Minibinder variants against a Moraxella SH3 domain-containing protein

The target is an SH3 domain-containing protein from Moraxella, possibly represented here by a single domain.

Target sequence: MRCTVLKKHQNIGIFKTIAAGTRLTNIKPCPSYEHWYSADVGGLQMFVYGGFLANDVLTVDYNPTELDVDCGDVVELLGIYGAWAWVRMSAPMHKDSVQAGEMGWLPCAILHSAV

Starting binder: SKEKLLEKARRMAEEGIEKYGYPESPIEELVATVSLAYAFIKDTARKEGIKIDEEAEKRIEKVLNKYLEKWSTNDFNLMKEIEELIEELKKIQN

Structure prediction before any mutation:
């Protein structure tokens, strides 16, 4: 589904994909977002959707990277996980936006669909 | 109806603010998430050749009411529920 970005979102870093079967440590509920947890992997802290975990182990390949976007960018909505959306950049409208084809997380609250 | 569903989402967020002292951002987040999910289900169904008739609308609303009721739990998988709903609707319309 095509969505328009309503406001700027800036990531805090770019992460590599973490393989299924990786054990996470220091898993704590995220107070701001239901179904989301903070966790440690390889000396880095990240956020992870609880539905991707079984017994503290990733059940899927997972990339915690959030996209750099701004108002008017067009993304393809691929999935909804709590209050967060997994998307693909389709039409970047700003030079600081990620390139078309890049995938990552955005808050549902900044996305608008015409459908 | 979509309007009743969004009103329910708003009331749930308002109860969270009043009862637990959450900031007003939970209202915007919950309403926006439900609205986006409603649009996403309809788009996914249309891409699968499903007509959004009255029966389809009722079933979509049922899934999203369950999503709201289970918002604070870790045992509801919206993406799986959408997949199951789409398969159900295919059987009904074909």
């Amino acid at each position: 589904m095509r969505c328009t970005v309503l406001k700027k979102h800036q990531n805090i870093g770019i992460f590599k994909t973490i393989a299924a079967g990786t054990r996470l440590t220091n898993i704590k509920p995220c107070p701001s977002y239901e179904h989301w947890y903070s966790a440690d992997v390889g000396g880095l802290q990240m956020f992870v959707y609880g539905g991707f975990l079984a017994n503290d182990v990733l059940t899927v390949d997972y990339n915690p990277t959030e996209l750099d976007v701004d108002c008017g960018d067009v993304v393809e909505l691929l999935g909804i996980y709590g209050a967060w959306a997994w998307v693909r950049m389709s039409a970047p409208m700003h030079k600081d936006s990620v390139q078309a084809g890049e995938m990552g997380w955005l808050p549902c609250a900044i996305l608008h669909s015409a459908v | 109806s979509k309007e009743k569903l969004l009103e329910k989402a708003r009331r749930m967020a308002e109860e969270g603010i009043e009862k637990y002292g959450y900031p007003e951002s939970p209202i915007e987040e919950l309403v926006a998430t439900v609205s986006l999910a409603y649009a996403f289900i309809k788009d996914t169904a249309r891409k699968e050749g499903i007509k959004i008739d009255e029966e389809a609308e009722k079933r979509i609303e049922k899934v999203l009411n369950k999503y709201l009721e289970k918002w604070s739990t870790n045992d509801f998988n919206l993406m799986k529920e959408i997949e199951e709903l789409i398969e159900e609707l295919k059987k009904i319309q074909n």

All structures and effects described here are computed predictions, not measurements.

1. L36A/F40Y alters the second helix of the starting binder, the current lead. L36 rests against target L77, I80, C108 and L111, and F40 covers target M1 and L77 through I80. The variant is predicted to bind worse and is dropped. Y40 hydrogen-bonds to the target's L78 backbone, but A36 only grazes the surface, probably leaving hydrophobic space unfilled.

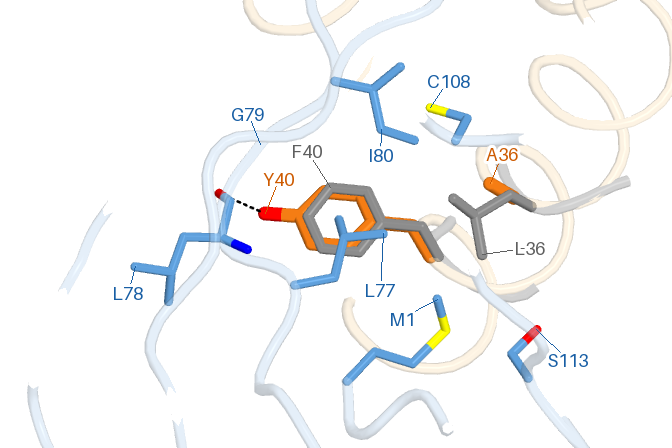
L36A/F40Y near target M1, L77, I80 and C108, with old side chains gray, new ones orange and target residues blue. Each close-up shows one of several predicted models, with close polar atoms joined by dashes; the description keeps to bonds found in a majority of the models.

2. L36F/K47Y/W71L changes that same leucine, a lysine salt-bridged to target E76, and a third-helix tryptophan lying against target E34, G82 and A83. The predicted effect is strongly negative. No reliable placement emerges, so contacts cannot show which change is responsible.

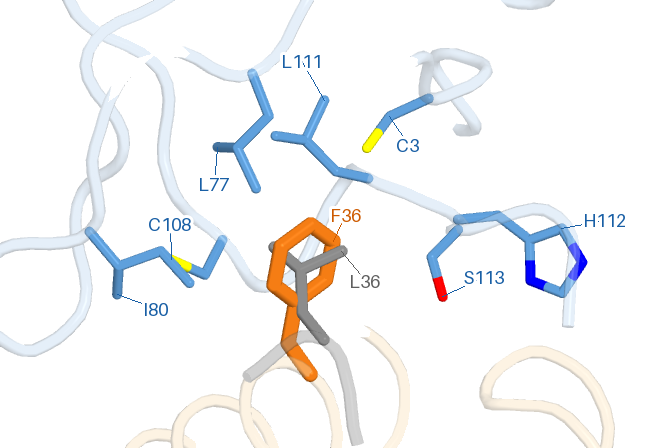
L36F with target L77, I80, C108 and L111.

3. F40L/S72T replaces the ring over target M1 and L77 through I80, and a serine that brushes target E34. The variant ranks about level, and the current lead stays. L40 still reaches target M1, L77 and I80, suggesting that leucine supplies enough hydrophobic cover here.

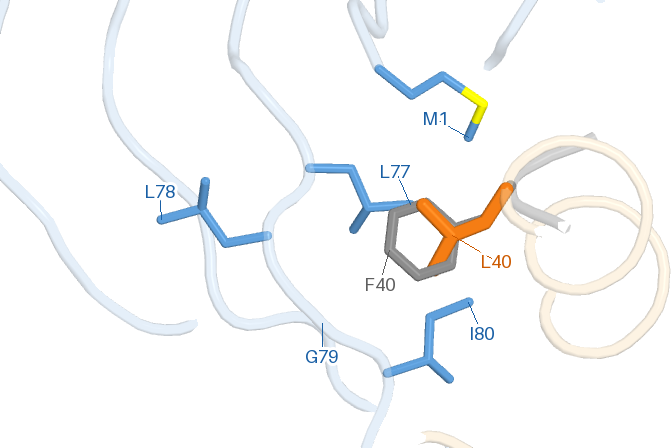
F40L with target M1 and L77 through I80.

4. In E28D/W71Y/M79F, the old glutamate skims target A109, the tryptophan meets target E34, G82 and A83, and the fourth-helix methionine spans target G79, I80 and Y81. Predicted binding is much worse. Y71 keeps the backbone hydrogen bond to target H35 but loses target A83, while F79 loses target Y81. Poorer coverage of this stretch may explain the drop.

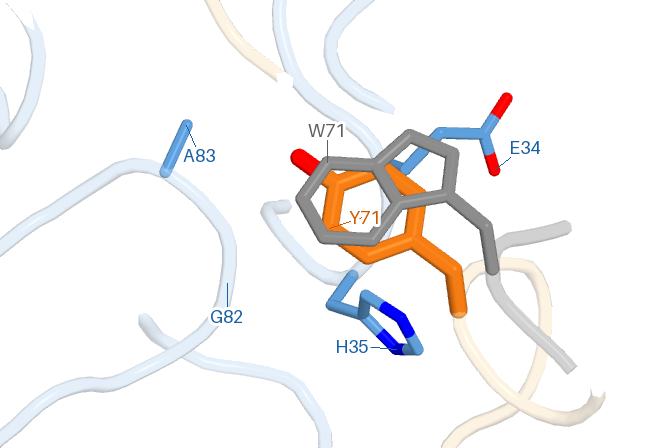
W71Y with target E34, H35, G82 and A83.

5. E29D/T73Y changes residues hydrogen-bonded to target Y33 and, through the backbone, target H35, respectively. The predicted effect is neutral, and neither change is kept. D29 settles against target A83, and Y73 has no lasting contact. Both original hydrogen bonds appear dispensable in this setting.

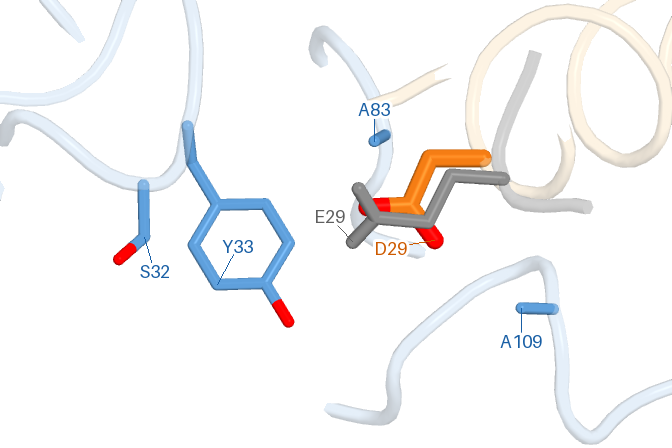
E29D with target S32, Y33, A83 and A109.

6. F40I/R46N replaces the phenylalanine over target M1 and L77 through I80, plus an arginine without steady target contact. This variant ranks far lower. The binder shifts, I40 retains only target M1 and L77, and binder L36 leaves target L77 and I80. Since leucine was tolerated, isoleucine's branch next to the backbone may suit this helical position poorly.

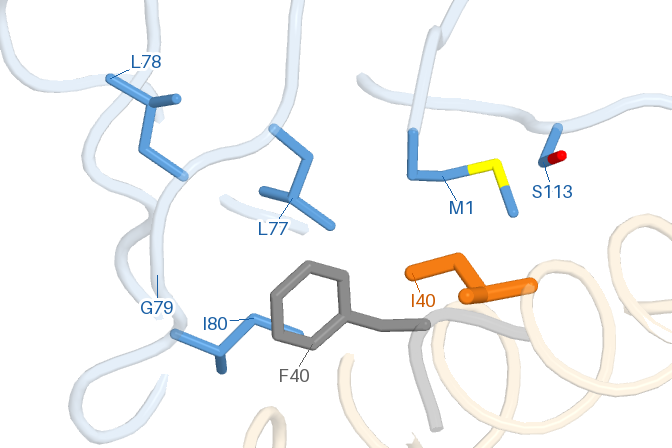
F40I with target M1 and L77 through I80.

7. A32V/T73Q/N74D involves an alanine against target A109, the threonine backbone-bonded to target H35, and a loop asparagine close to target H35 and Y37. Predicted binding is essentially unchanged, so the current lead stands. V32 stays against target A109. Q73 loses its hydrogen bond while D74 gains one to target Y37, possibly an even trade.

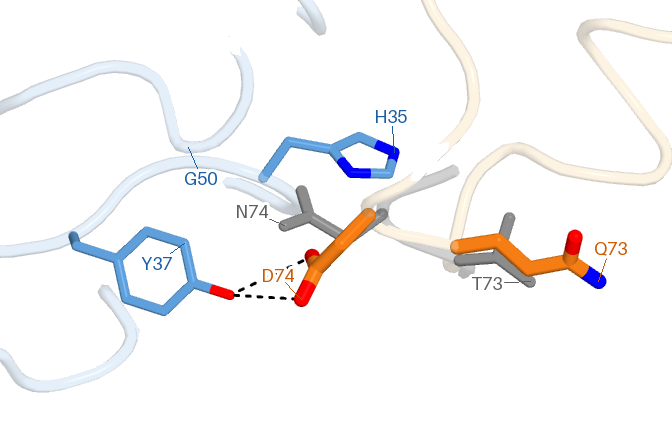
T73Q/N74D with target H35, Y37 and G50.

8. E29S/M79V shortens the glutamate bonded to target Y33 and the methionine across target G79, I80 and Y81. The variant ranks lower. Both new residues make only glancing contact. Because the bond to target Y33 already proved expendable, lost packing is the likelier cause.

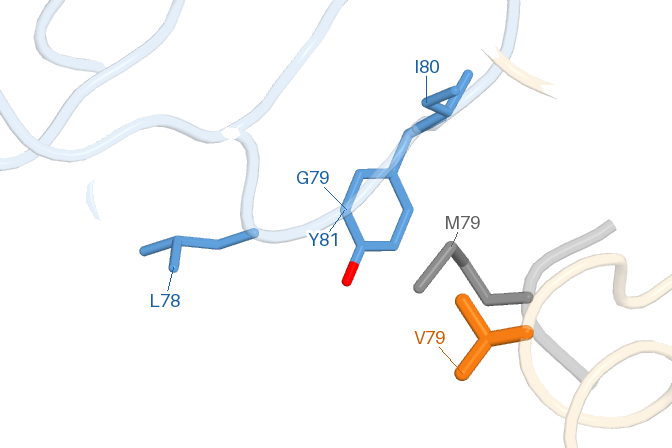
M79V with target L78 through Y81.

9. S25Q/E29Q/T33I/N74H changes a serine with no steady contact, the glutamate bonded to target Y33, a threonine against target C108, and the asparagine near target H35 and Y37. It is predicted to bind better and becomes the current lead. Q29 hydrogen-bonds to the target's S32 backbone and lies against target Y33 and A83. I33 covers target G82 and A83, H74 bonds to target Y37, and Q25 touches only lightly. The added packing and hydrogen bonds plausibly outweigh binder L36's loss of target L77 and I80, though no single change can be credited.

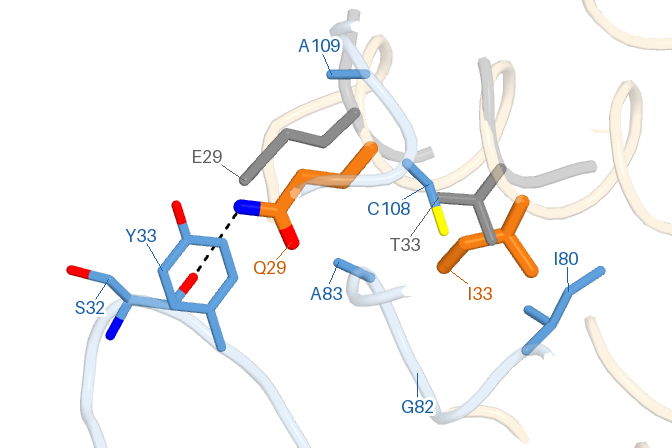
E29Q/T33I with target S32, Y33, G82, A83 and C108.

10. Q25Y/Q29L/F40M/L78K replaces the glutamine brushing target P31, S32 and E34, the glutamine bonded to target S32, the ring on target M1 and L77, and a leucine against target I80. The predicted effect is large and negative. Y25 reaches target E34, but L29 cannot form the side-chain hydrogen bond, M40 loses target M1, and K78 leaves target I80. Any of these losses could contribute.

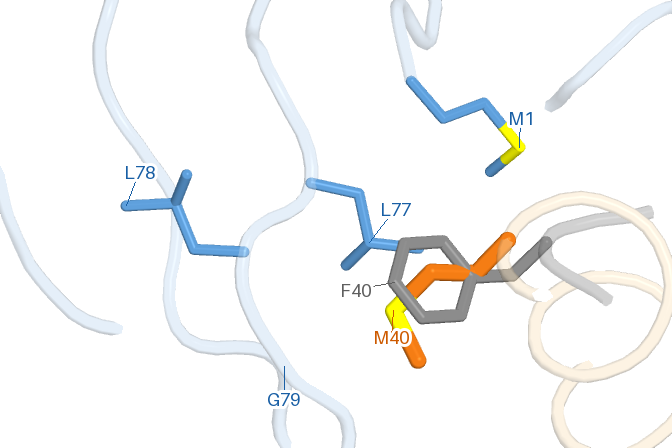
F40M with target M1, L77, L78 and G79.

11. Q29L/D43N/S72T/F76M changes the glutamine bonded to target S32, an aspartate against target M1, and residues lightly touching target E34 and Y49, respectively. It ranks far below the current lead. Its binding arrangement is too uncertain for contacts to explain why, although Q29L is shared with the previous variant.

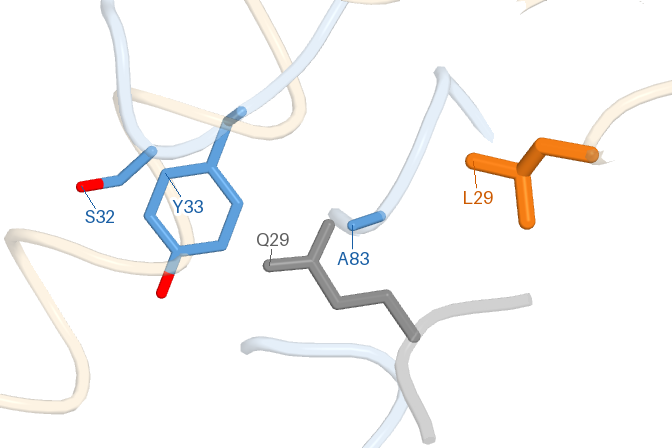
Q29L, with the variant laid onto the earlier design's pose, beside target S32, Y33 and A83.

12. F40V/L78V shrinks the side chains on target M1 and L77 and on target I80, respectively. The variant is predicted to bind much worse. V78 still meets target I80, whereas V40 loses target L77. Valine is probably too short here, and it branches next to the backbone as isoleucine does.

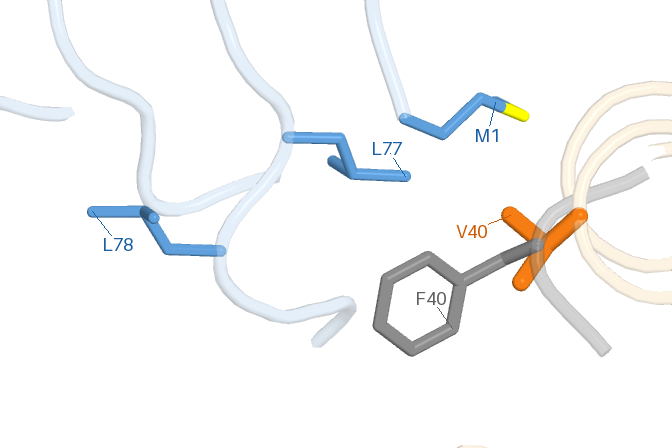
F40V with target M1, L77 and L78.

13. P26A/F40Y replaces a second-helix proline without steady target contact and the phenylalanine on target M1 and L77. The predicted effect is positive, making this the current lead. Y40 keeps the same partners and A26 stays clear, while binder P23 and E28 now rest against target S32 and A109, respectively. Removing proline may let the helix settle differently, but the changes are not separated. The result also suggests that L36A was the liability in variant 1.

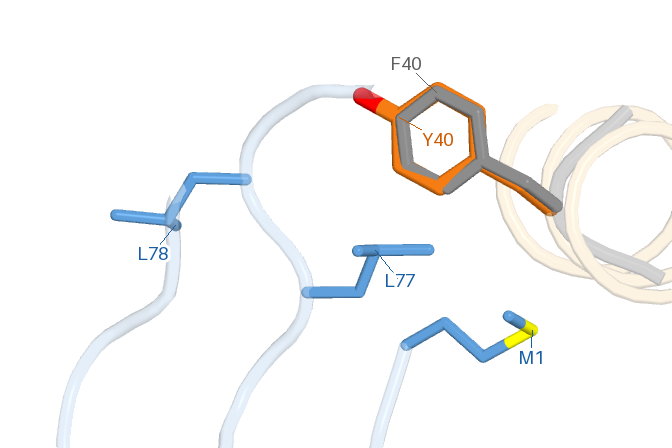
F40Y with target M1, L77 and L78.

14. Q29N/L36F/S72L changes the glutamine bonded to target S32, the leucine against target C108 and L111, and the serine skimming target E34 and H35. Predicted binding is far worse. N29 keeps its hydrogen bond, and F36 reaches target C3, L77, L111 and H112. However, the binder shifts and its A32 leaves target C108 and A109, so the larger ring may be displacing the helix.

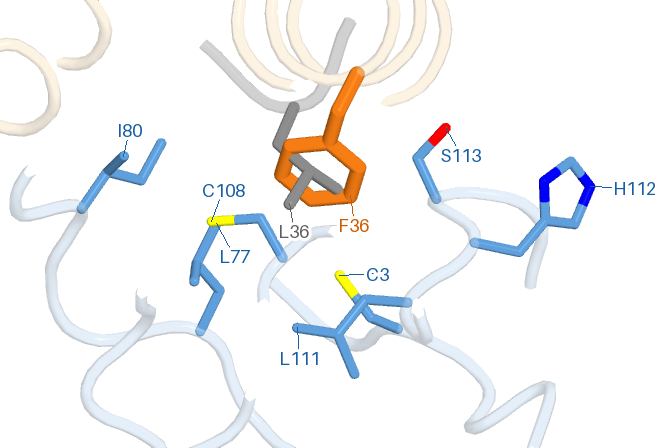
L36F with target C3, L77, C108, L111 and H112.

15. Q29R/A32R/L78F enlarges the glutamine at target S32, Y33 and A83, the alanine on target C108 and A109, and the leucine on target I80. The variant ranks much lower. R29 loses target Y33 but keeps its hydrogen bond, R32 bonds to the target's L111 backbone, and F78 retains target I80. These contacts do not readily explain the drop, though confining long, charged arginines may be costly.

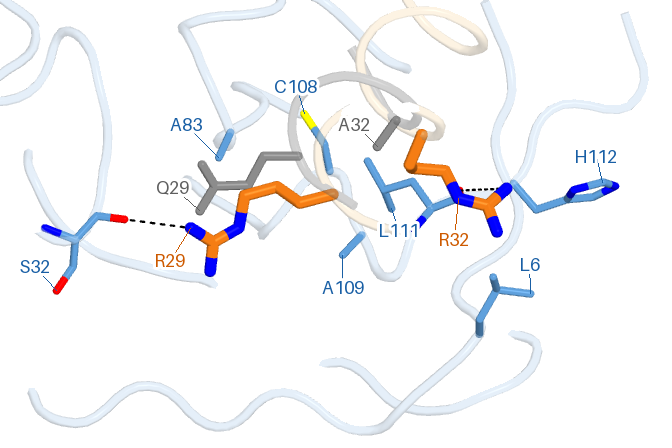
Q29R/A32R with target S32, A83, C108, A109 and L111.

16. A32S/K62E/Y67F changes the alanine on target C108 and A109, a lysine with no steady contact, and a tyrosine grazing target G82. Binding is predicted to improve, and this becomes the current lead. Binder S32 keeps both neighbors and adds a hydrogen bond to the target's A109 backbone. E62 and F67 make no lasting contact, but binder W71 gains packing with target H35 and G82, and binder H74 bonds to target E34. Serine's compact hydroxyl may help, though its effect is not isolated.

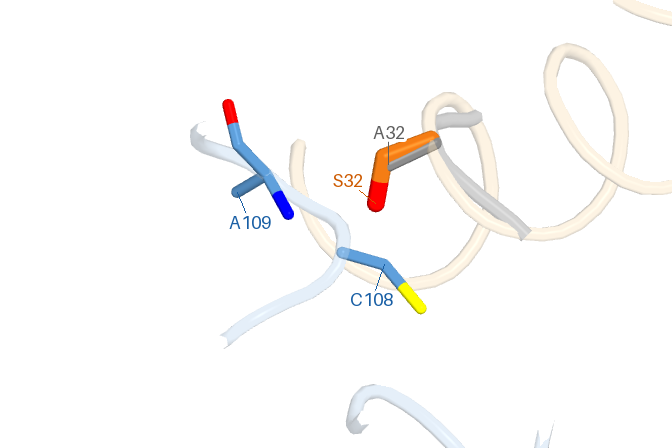
A32S with target C108 and A109.

17. W71Y/H74A/M79D replaces the tryptophan on target E34, H35 and G82, the histidine bonded to target E34 and Y37, and the methionine across target G79 through Y81. The predicted effect is negative. Y71 loses target G82, A74 loses both hydrogen bonds, and D79 trades target G79 and I80 for a bond to target Y49. That new bond apparently cannot compensate.

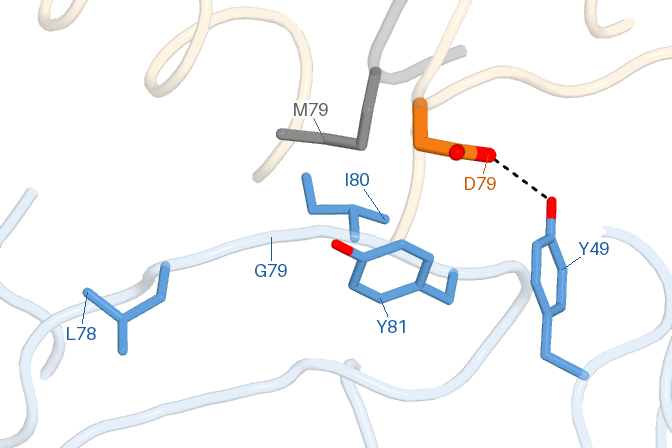
M79D with target Y49, G79, I80 and Y81.

The best design is variant 16, which carries S25Q/P26A/E29Q/A32S/T33I/F40Y/K62E/Y67F/N74H. It is predicted to bind far better than the starting binder, with a confidently modelled interface.

Final binder: SKEKLLEKARRMAEEGIEKYGYPEQAIEQLVSIVSLAYAYIKDTARKEGIKIDEEAEKRIEEVLNKFLEKWSTHDFNLMKEIEELIEELKKIQN

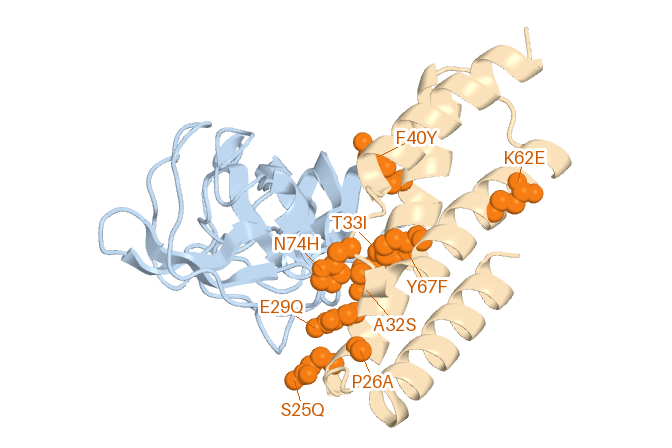
The final complex, with the target pale blue, the binder pale orange, and side chains that differ from the start as orange spheres.

The predictions favor a binder whose second helix fits closely along the target. Binder position 40 needs a sizable hydrophobic side chain over target M1 and L77: tyrosine or phenylalanine, with leucine tolerated in the starting design. Leucine suits position 36 at target C108 and L111, and isoleucine at 33 covers target G82 and A83. Glutamine at 29 and a small serine at 32 combine packing with hydrogen bonds to the target backbone.

Beyond that helix, the favored binder keeps W71 against target E34, H35 and G82, H74 bonded to target E34 and Y37, and L78 and M79 over the target's G79 to Y81 strand. The predictions argue against isoleucine, valine or methionine at 40, alanine or phenylalanine at 36, arginine at 29 or 32, leucine at 29, and replacing W71, L78 or M79. Every variant combines changes, so these preferences are inferred, and extra contacts alone do not assure better predicted binding.